A minibinder for a Bacteroidales phosphopantetheine attachment site

A serine set between an aspartate and a leucine marked the binding site on the target, a phosphopantetheine attachment site from Bacteroidales. Every structure and binding outcome described here came from computation, not measurement.

Target sequence: MEELKKKLEDILDVETVNDEDVLEEFDYWDSLAILSIISMASESYKKTFKAADIRECKTIGDLCKLILN

Starting minibinder, 89 residues: SMEEQFDLAVEFLGRFAEDYPPERFEALKALVRRSLRVAGVAPLVPILRGFRRDVREDPGGRAALLDQLAAAIARNIAEERARQARRNQ

In silico complex, binder last:
């Protein structure tokens, strides 16, 4: 969990993320962020996602559950 | 898929291409597709993230930054092809 949150902090260019943080409220939440998450999930977690899977998440917590499940 | 990765990258880049020559933008898209084919998505992502940071800090330099991005992607492709050639020796 903490390792994944550090990767998300890097992707979103913030110091800290919390489970309740709304993804769309991050300044860097865009199609490049989604591409970055898909790439990271494949490399680090061996999970394959479509853009739609990532877009369905509302919060950091949702995204973490998706990737770690 | 590579096509979805390409579409996401182009969607991102299109936001910055308003005053960019259409022929250069087509060339940039071709470089993105080639980078995905030759080197995969992993090395392309940091290059695009660097561009996003740079253009947010200098919005008036957008066209020059897109030219620099194309050069960076082209260098990434060339480096990967050189690595592949060395492996085949």
């Amino acid at each position: 969990m903490e390792e994944l949150k550090k990767k998300l902090e890097d992707i979103l260019d913030v110091e800290t993320v919390n489970d309740e943080d709304v993804l769309e409220e991050f300044d860097y939440w865009d199609s490049l962020a989604i591409l970055s998450i898909i790439s990271m999930a494949s490399e680090s977690y061996k999970k394959t996602f479509k853009a739609a899977d990532i877009r369905e998440c509302k919060t950091i917590g949702d995204l973490c559950k998706l990737i770690l499940n | 898929s590579m096509e979805e990765q390409f579409d996401l990258a182009v969607e991102f880049l299109g936001r910055f291409a308003e005053d960019y020559p259409p022929e250069r933008f087509e060339a940039l898209k071709a470089l993105v597709r080639r980078s995905l084919r030759v080197a995969g998505v992993a090395p392309l992502v940091p290059i695009l993230r660097g561009f996003r940071r740079d253009v947010r800090e200098d919005p008036g330099g957008r066209a020059a930054l897109l030219d620099q991005l194309a050069a960076a992607i082209a260098r990434n492709i060339a480096e990967e092809r050189a690595r592949q050639a060395r492996r085949n020796q």

Target residues are labelled as such below, and all others belong to the binder. At the start, binder helix 1 lay across target S31, L35 and A51, while helix 3 ran from target S39 to Y28. Both helices touched target L32.

1. With G to A at position 14, L to H at position 65 and E to R at position 79, the design outperformed the start in silico. None of these positions held a steady target contact before or after, and R52 lost hydrogen bonds to the backbone of target I11 and Y28. The contacts did not explain the gain, though alanine may have steadied helix 1. All three substitutions were carried forward in the running best.

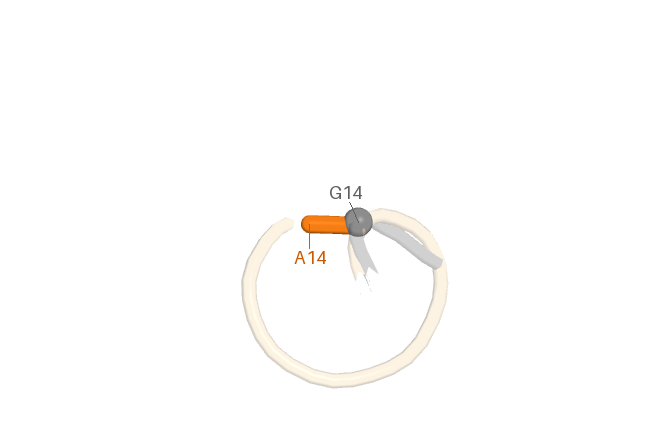
G to A at position 14, with the old residue gray and the new orange; target residues, blue in close-ups, are too distant to appear. In every panel, a dashed line is a polar contact in that particular model; the text follows the consensus of the predictions, so the two can differ.

2. For L to V at position 8, F to M at position 12 and A to Y at position 42, the predicted effect was strongly negative. L8 had nestled among target S31, I34, L35 and A51, F12 had covered target L32, and A42 had grazed target S39 and E43. The variant could not be placed reliably, leaving its contacts unknown.

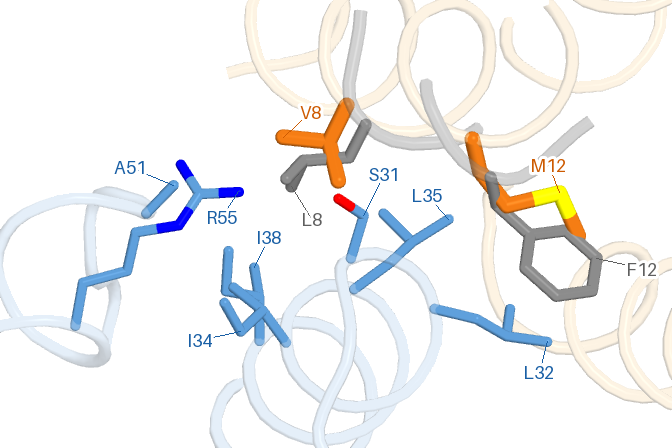
L to V at position 8 and F to M at position 12, with target S31, L32, I34 and L35.

3. Changing L to Y at position 8, R to K at position 15 and R to Y at position 52 was expected to give a weaker binder. Y8 added a hydrogen bond to target R55, but E11 lost its salt bridge there. K15 still paired with target D30, whereas Y52 offered it only a hydrogen bond. Poorer charge pairing may have contributed.

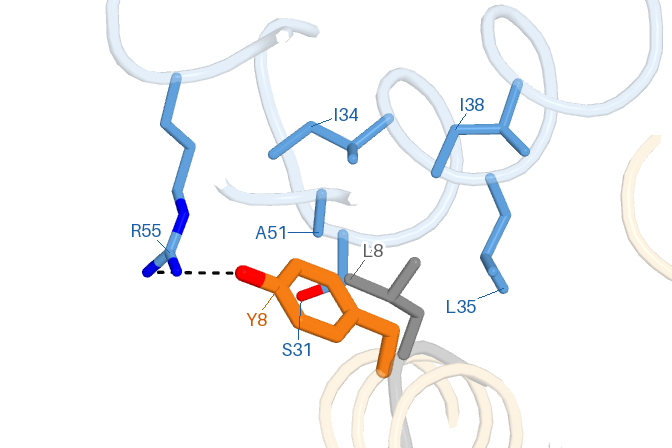
L to Y at position 8, with target S31, L35, A51 and R55.

4. A variant with E to R at position 4, R to H at position 15 and R to Y at position 56 underperformed in silico. Position 4 let go of target K50 and A51, perhaps repelled by the lysine. The salt bridges from R15 to target D30 and from R56 to target D13 vanished, although R53 took up the latter.

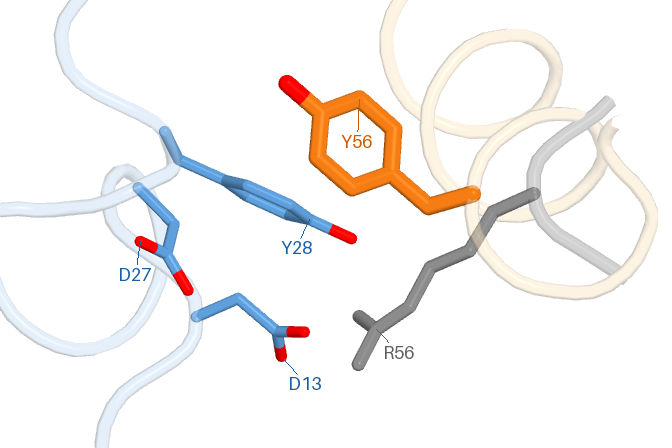
R to Y at position 56, with target D13, D27 and Y28.

5. L to F at position 48 and R to W at position 56 had a large negative predicted effect. F48 still touched target L32, but R49 no longer did. W56 found no steady partner, whereas arginine had paired with target D13 and hydrogen-bonded to target Y28.

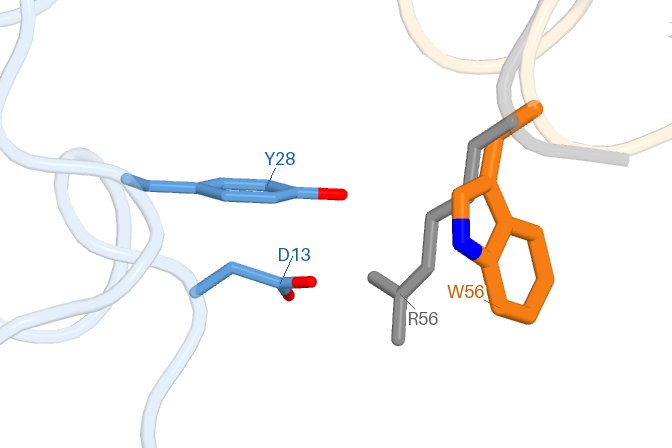
R to W at position 56, with target D13 and Y28.

6. Changing R to M at position 49 and R to T at position 62 was expected to give a stronger binder. In helix 3, R49 had formed a salt bridge with target D10 and touched target L32; M49 lay against target I11 and L32. R52 regained its hydrogen bond to target I11 but lost its salt bridge to target D30, and V45 left target L35. Position 62 had no steady contact, so methionine's nonpolar fit was a plausible, though not isolated, cause. Both substitutions joined the running best.

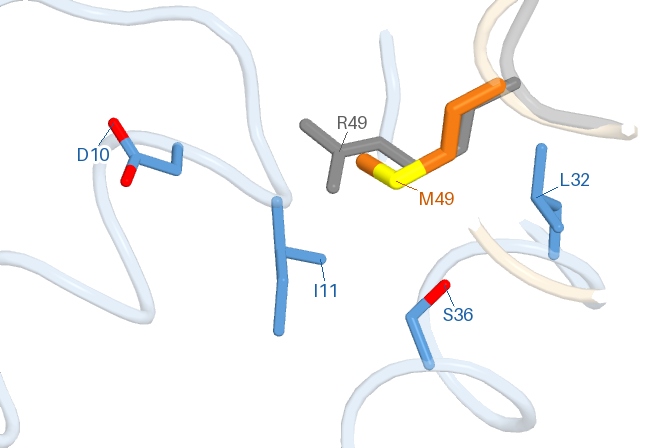
R to M at position 49, with target D10, I11, L32 and S36.

7. E to D at position 4 and E to G at position 18 left predicted binding about the same, and neither was kept. The shorter acid retained the hydrogen bond to the backbone of target A51 but lost contact with target K50, suggesting that contact was dispensable. Position 18, in a loop, had no steady partner.

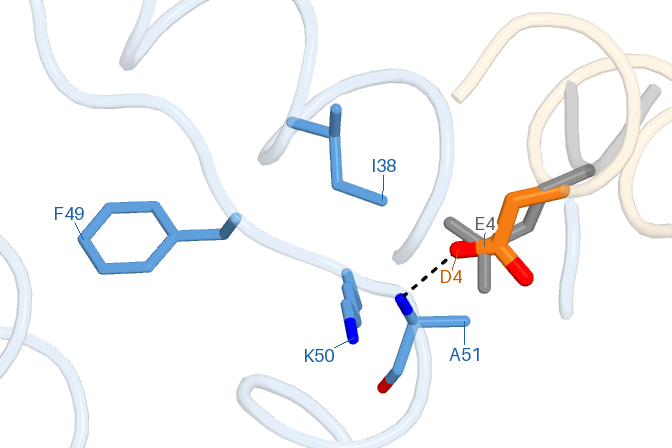
E to D at position 4, with target K50 and A51.

8. Together, R to N at position 15, M to I at position 49 and R to L at position 56 greatly underperformed the running best in silico. Salt bridges to target D30 and D13 disappeared. The branched I49 only brushed target L32 and S36, and R52 lost its hydrogen bond to target I11.

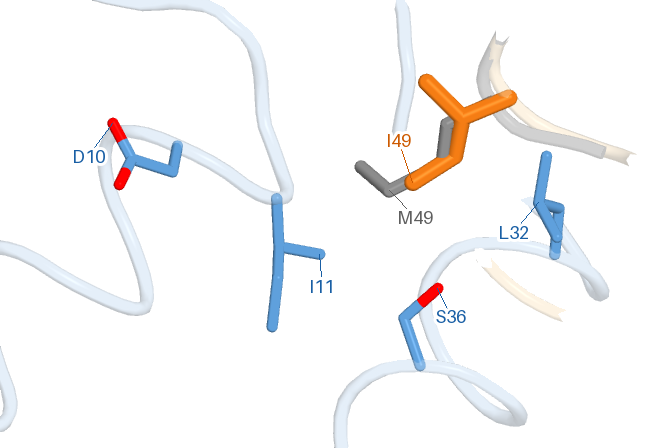
M to I at position 49, with target I11, L32 and S36.

9. The predicted effect of E to N at position 4, Q to V at position 5 and L to H at position 8 was sharply negative. N4 scarcely reached target A51, while V5 stayed on target L35. H8 kept leucine's neighbours and hydrogen-bonded to target R55, but a polar ring may have suited this largely nonpolar patch poorly. F12 also lost its backbone hydrogen bond to target S31.

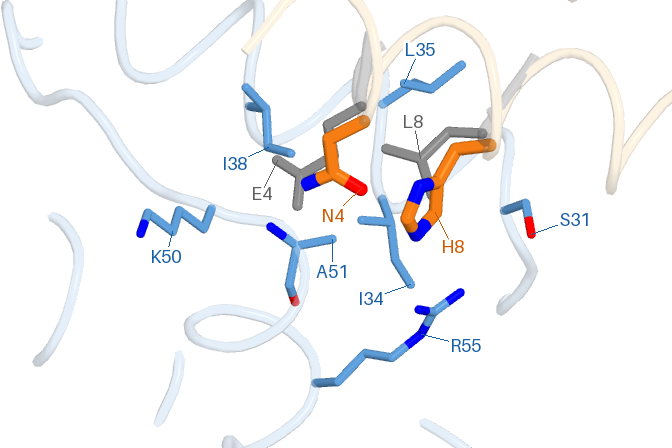
L to H at position 8 and E to N at position 4, with target S31, L35, A51 and R55.

10. With E to L at position 4, L to F at position 48 and R to M at position 52, the design was expected to be a much weaker binder. The side chains that had hydrogen-bonded to the backbone of target A51 and I11 were gone, and one facing target L32 was enlarged. No trustworthy arrangement emerged to show which mattered.

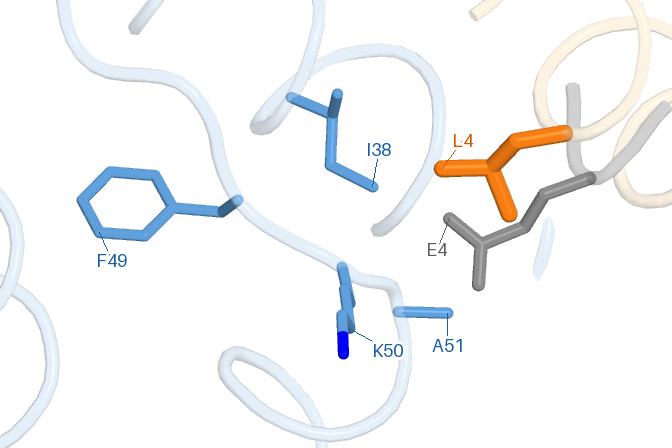
E to L at position 4, with target K50 and A51.

11. F to N at position 12 with V to A at position 41 underperformed by a wide margin in silico. N12 abandoned target L32, and A41 lost target L35 and S39. The binder shifted, bringing F6 and A9 onto the target's leucines and pulling E4 away. The larger nonpolar side chains had probably helped hold it in register.

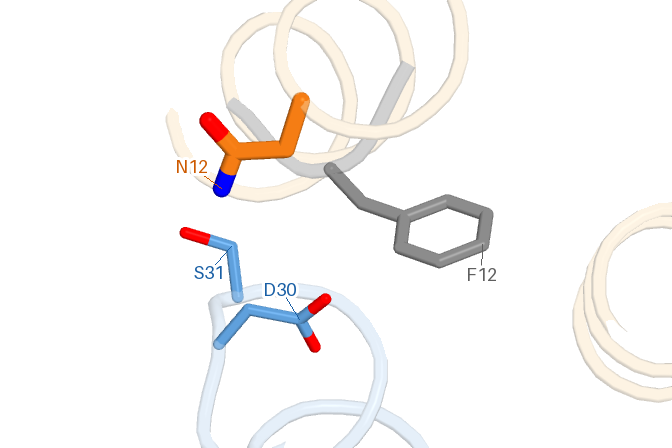
F to N at position 12, with target D30 and S31 and the old binder laid onto the new pose.

12. For E to A at position 4, A to R at position 9 and R to A at position 52, the predicted effect was strongly negative. Alanine could not reproduce the hydrogen bonds of E4 or R52, and arginine added bulk where A9 had skimmed target L35. The modelled complex was too uncertain to assign a cause.

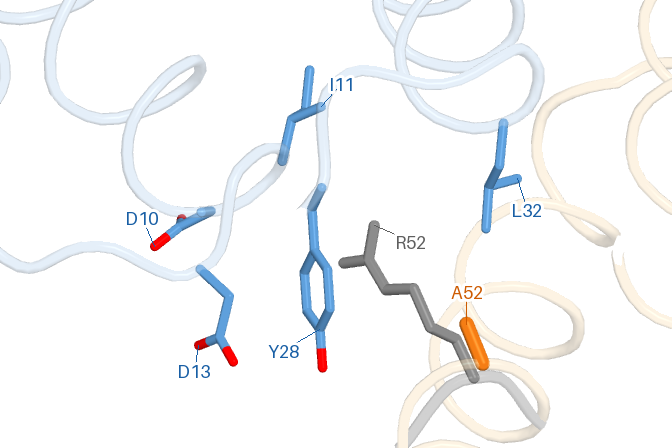
R to A at position 52, laid onto the earlier design's pose, with target I11, Y28 and L32.

13. Substituting E to M at position 11, F to I at position 12 and V to L at position 45 was expected to yield a far weaker binder. M11 stayed against target S31 but forfeited the salt bridge to target R55. I12 still met target L32, and L45 added target L35. The lost charge or aromatic ring may have outweighed the added contacts.

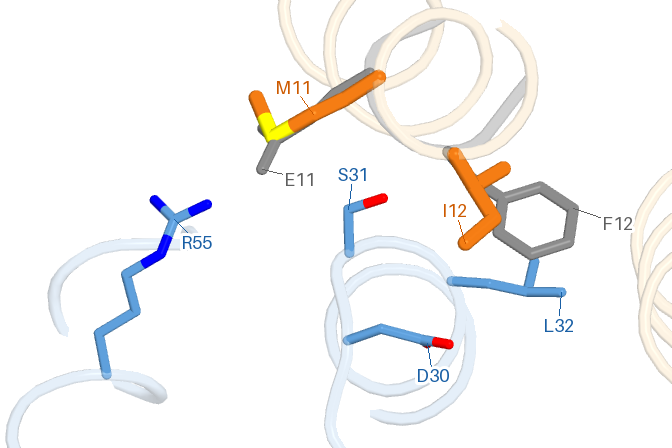
F to I at position 12 and E to M at position 11, with target D30, S31, L32 and R55.

14. L to I at position 8 and R to I at position 52 underperformed heavily in silico. I8 missed target I34, while I52 lost target I11 and Y28. The backbone hydrogen bonds from positions 8 and 12 to target S31 broke, as did the R15 salt bridge. Side-chain shape seemed to matter beyond hydrophobicity.

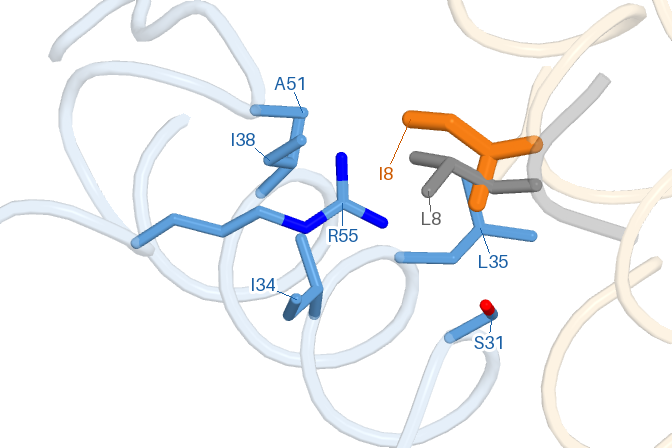
L to I at position 8, with target S31, I34, L35 and A51.

15. E to D at position 4 and V to Y at position 41 had a large negative predicted effect. Y41 left target L35 for target I38 and a hydrogen bond to target S42. D4 kept its hydrogen bond and had been tolerated in trial 7, making tyrosine the likelier cause.

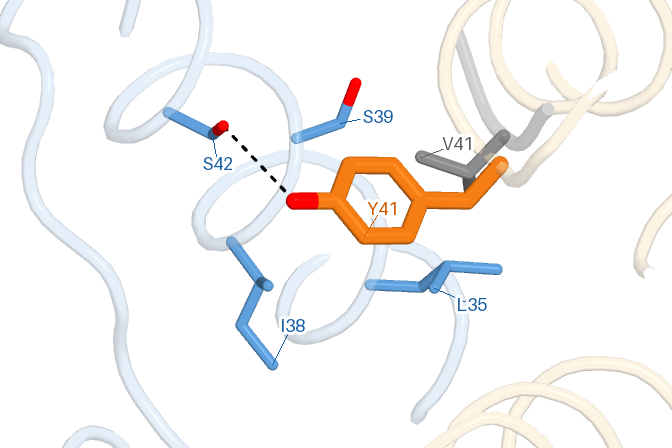
V to Y at position 41, with target L35, I38, S39 and S42.

16. A design carrying E to R at position 4 and R to M at position 56 was expected to be a weaker binder. R4 again lost target K50 and A51. M56 leaned on target Y28 but could neither keep the hydrogen bond to it nor pair with target D13.

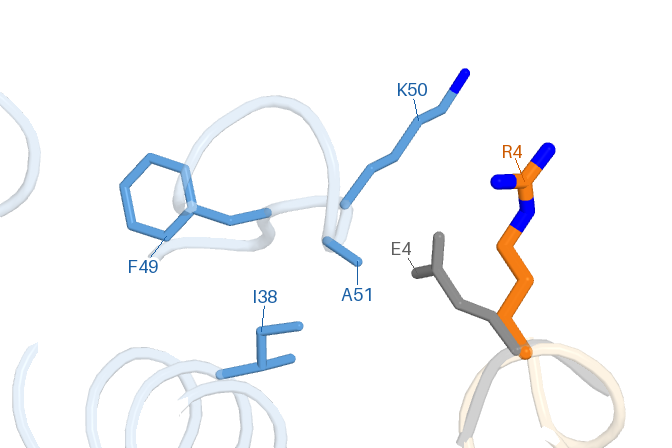
E to R at position 4, with target K50 and A51.

17. The combination of E to D at position 4, F to M at position 12 and R to F at position 56 underperformed in silico. M12 preserved the contacts with target S31 and L32. The loss more plausibly came from D4, this time without a steady partner, or F56, which lacked arginine's polar bonds to target D13 and Y28.

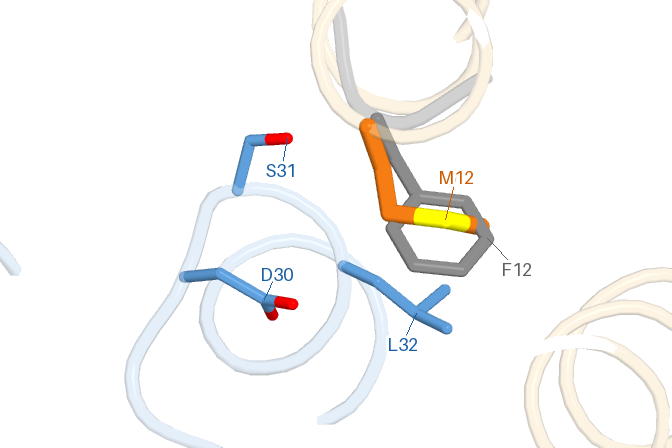
F to M at position 12, with target D30, S31 and L32.

18. For V to I at position 10, V to P at position 41 and N to Q at position 88, the predicted effect was roughly neutral, and the running best stood. P41 kept target S39 and released target L35, which V45 picked up, perhaps in compensation. Positions 10 and 88 had no steady target contacts.

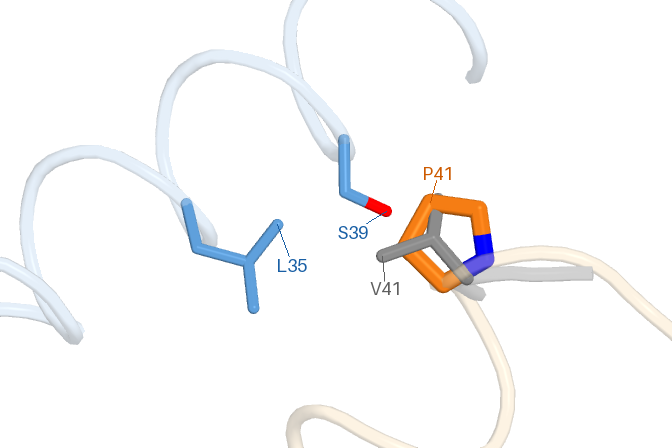
V to P at position 41, with target L35 and S39.

19. V to Y at position 41 and V to S at position 45 had a negative predicted effect. Y41 retained target L35 and S39 and hydrogen-bonded to target S36, which position 45 now hardly reached. R56 switched from target D13 to D27, and E4 loosened against target A51, suggesting a disturbance across the interface.

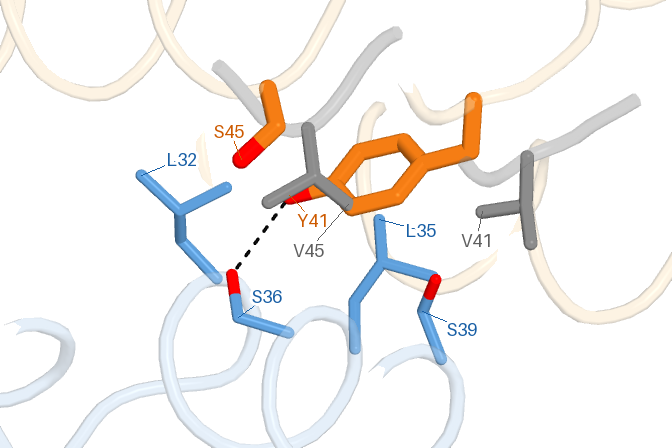
V to Y at position 41 and V to S at position 45, with target L32, L35, S36 and S39.

The overall best was the design from trial 6, which included the substitutions of trial 1. It far outperformed the start in silico, with a confidently predicted interface.

Final sequence: SMEEQFDLAVEFLARFAEDYPPERFEALKALVRRSLRVAGVAPLVPILMGFRRDVREDPGGTAAHLDQLAAAIARNIARERARQARRNQ

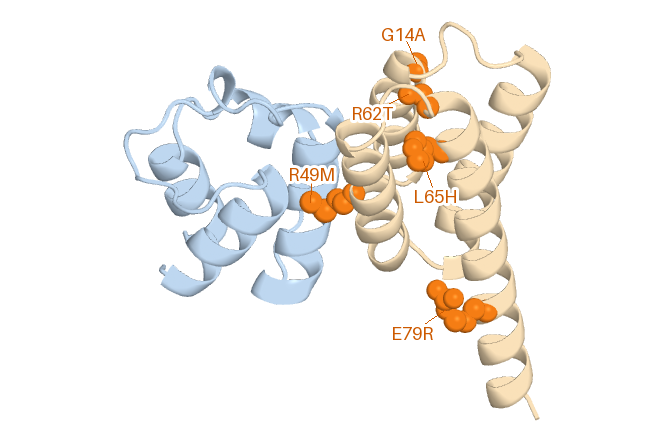
The final complex, with the target pale blue, the binder pale orange and side chains that differ from the start as orange spheres.

The predictions favored a nonpolar centre around target L32 and L35: leucine at position 8, phenylalanine at 12, compact residues at 41 and 45, leucine at 48 and a flexible methionine at 49 reaching target I11. The backbone at positions 8 and 12 hydrogen-bonded to target S31.

Around that centre they favored acids at positions 4 and 11, facing target A51 and R55, and arginines at 15, 52 and 56, facing target D30, the target I11 backbone and target D13, respectively. Not every salt bridge was needed, since predicted binding improved as R49 gave up target D10.

Designs fared worse in the predictions when they replaced L8, E11, F12 or those arginines, or carried a nonacidic residue at 4, tyrosine at 41 or phenylalanine at 48. Because every trial combined substitutions, these preferences remain inferences about individual positions.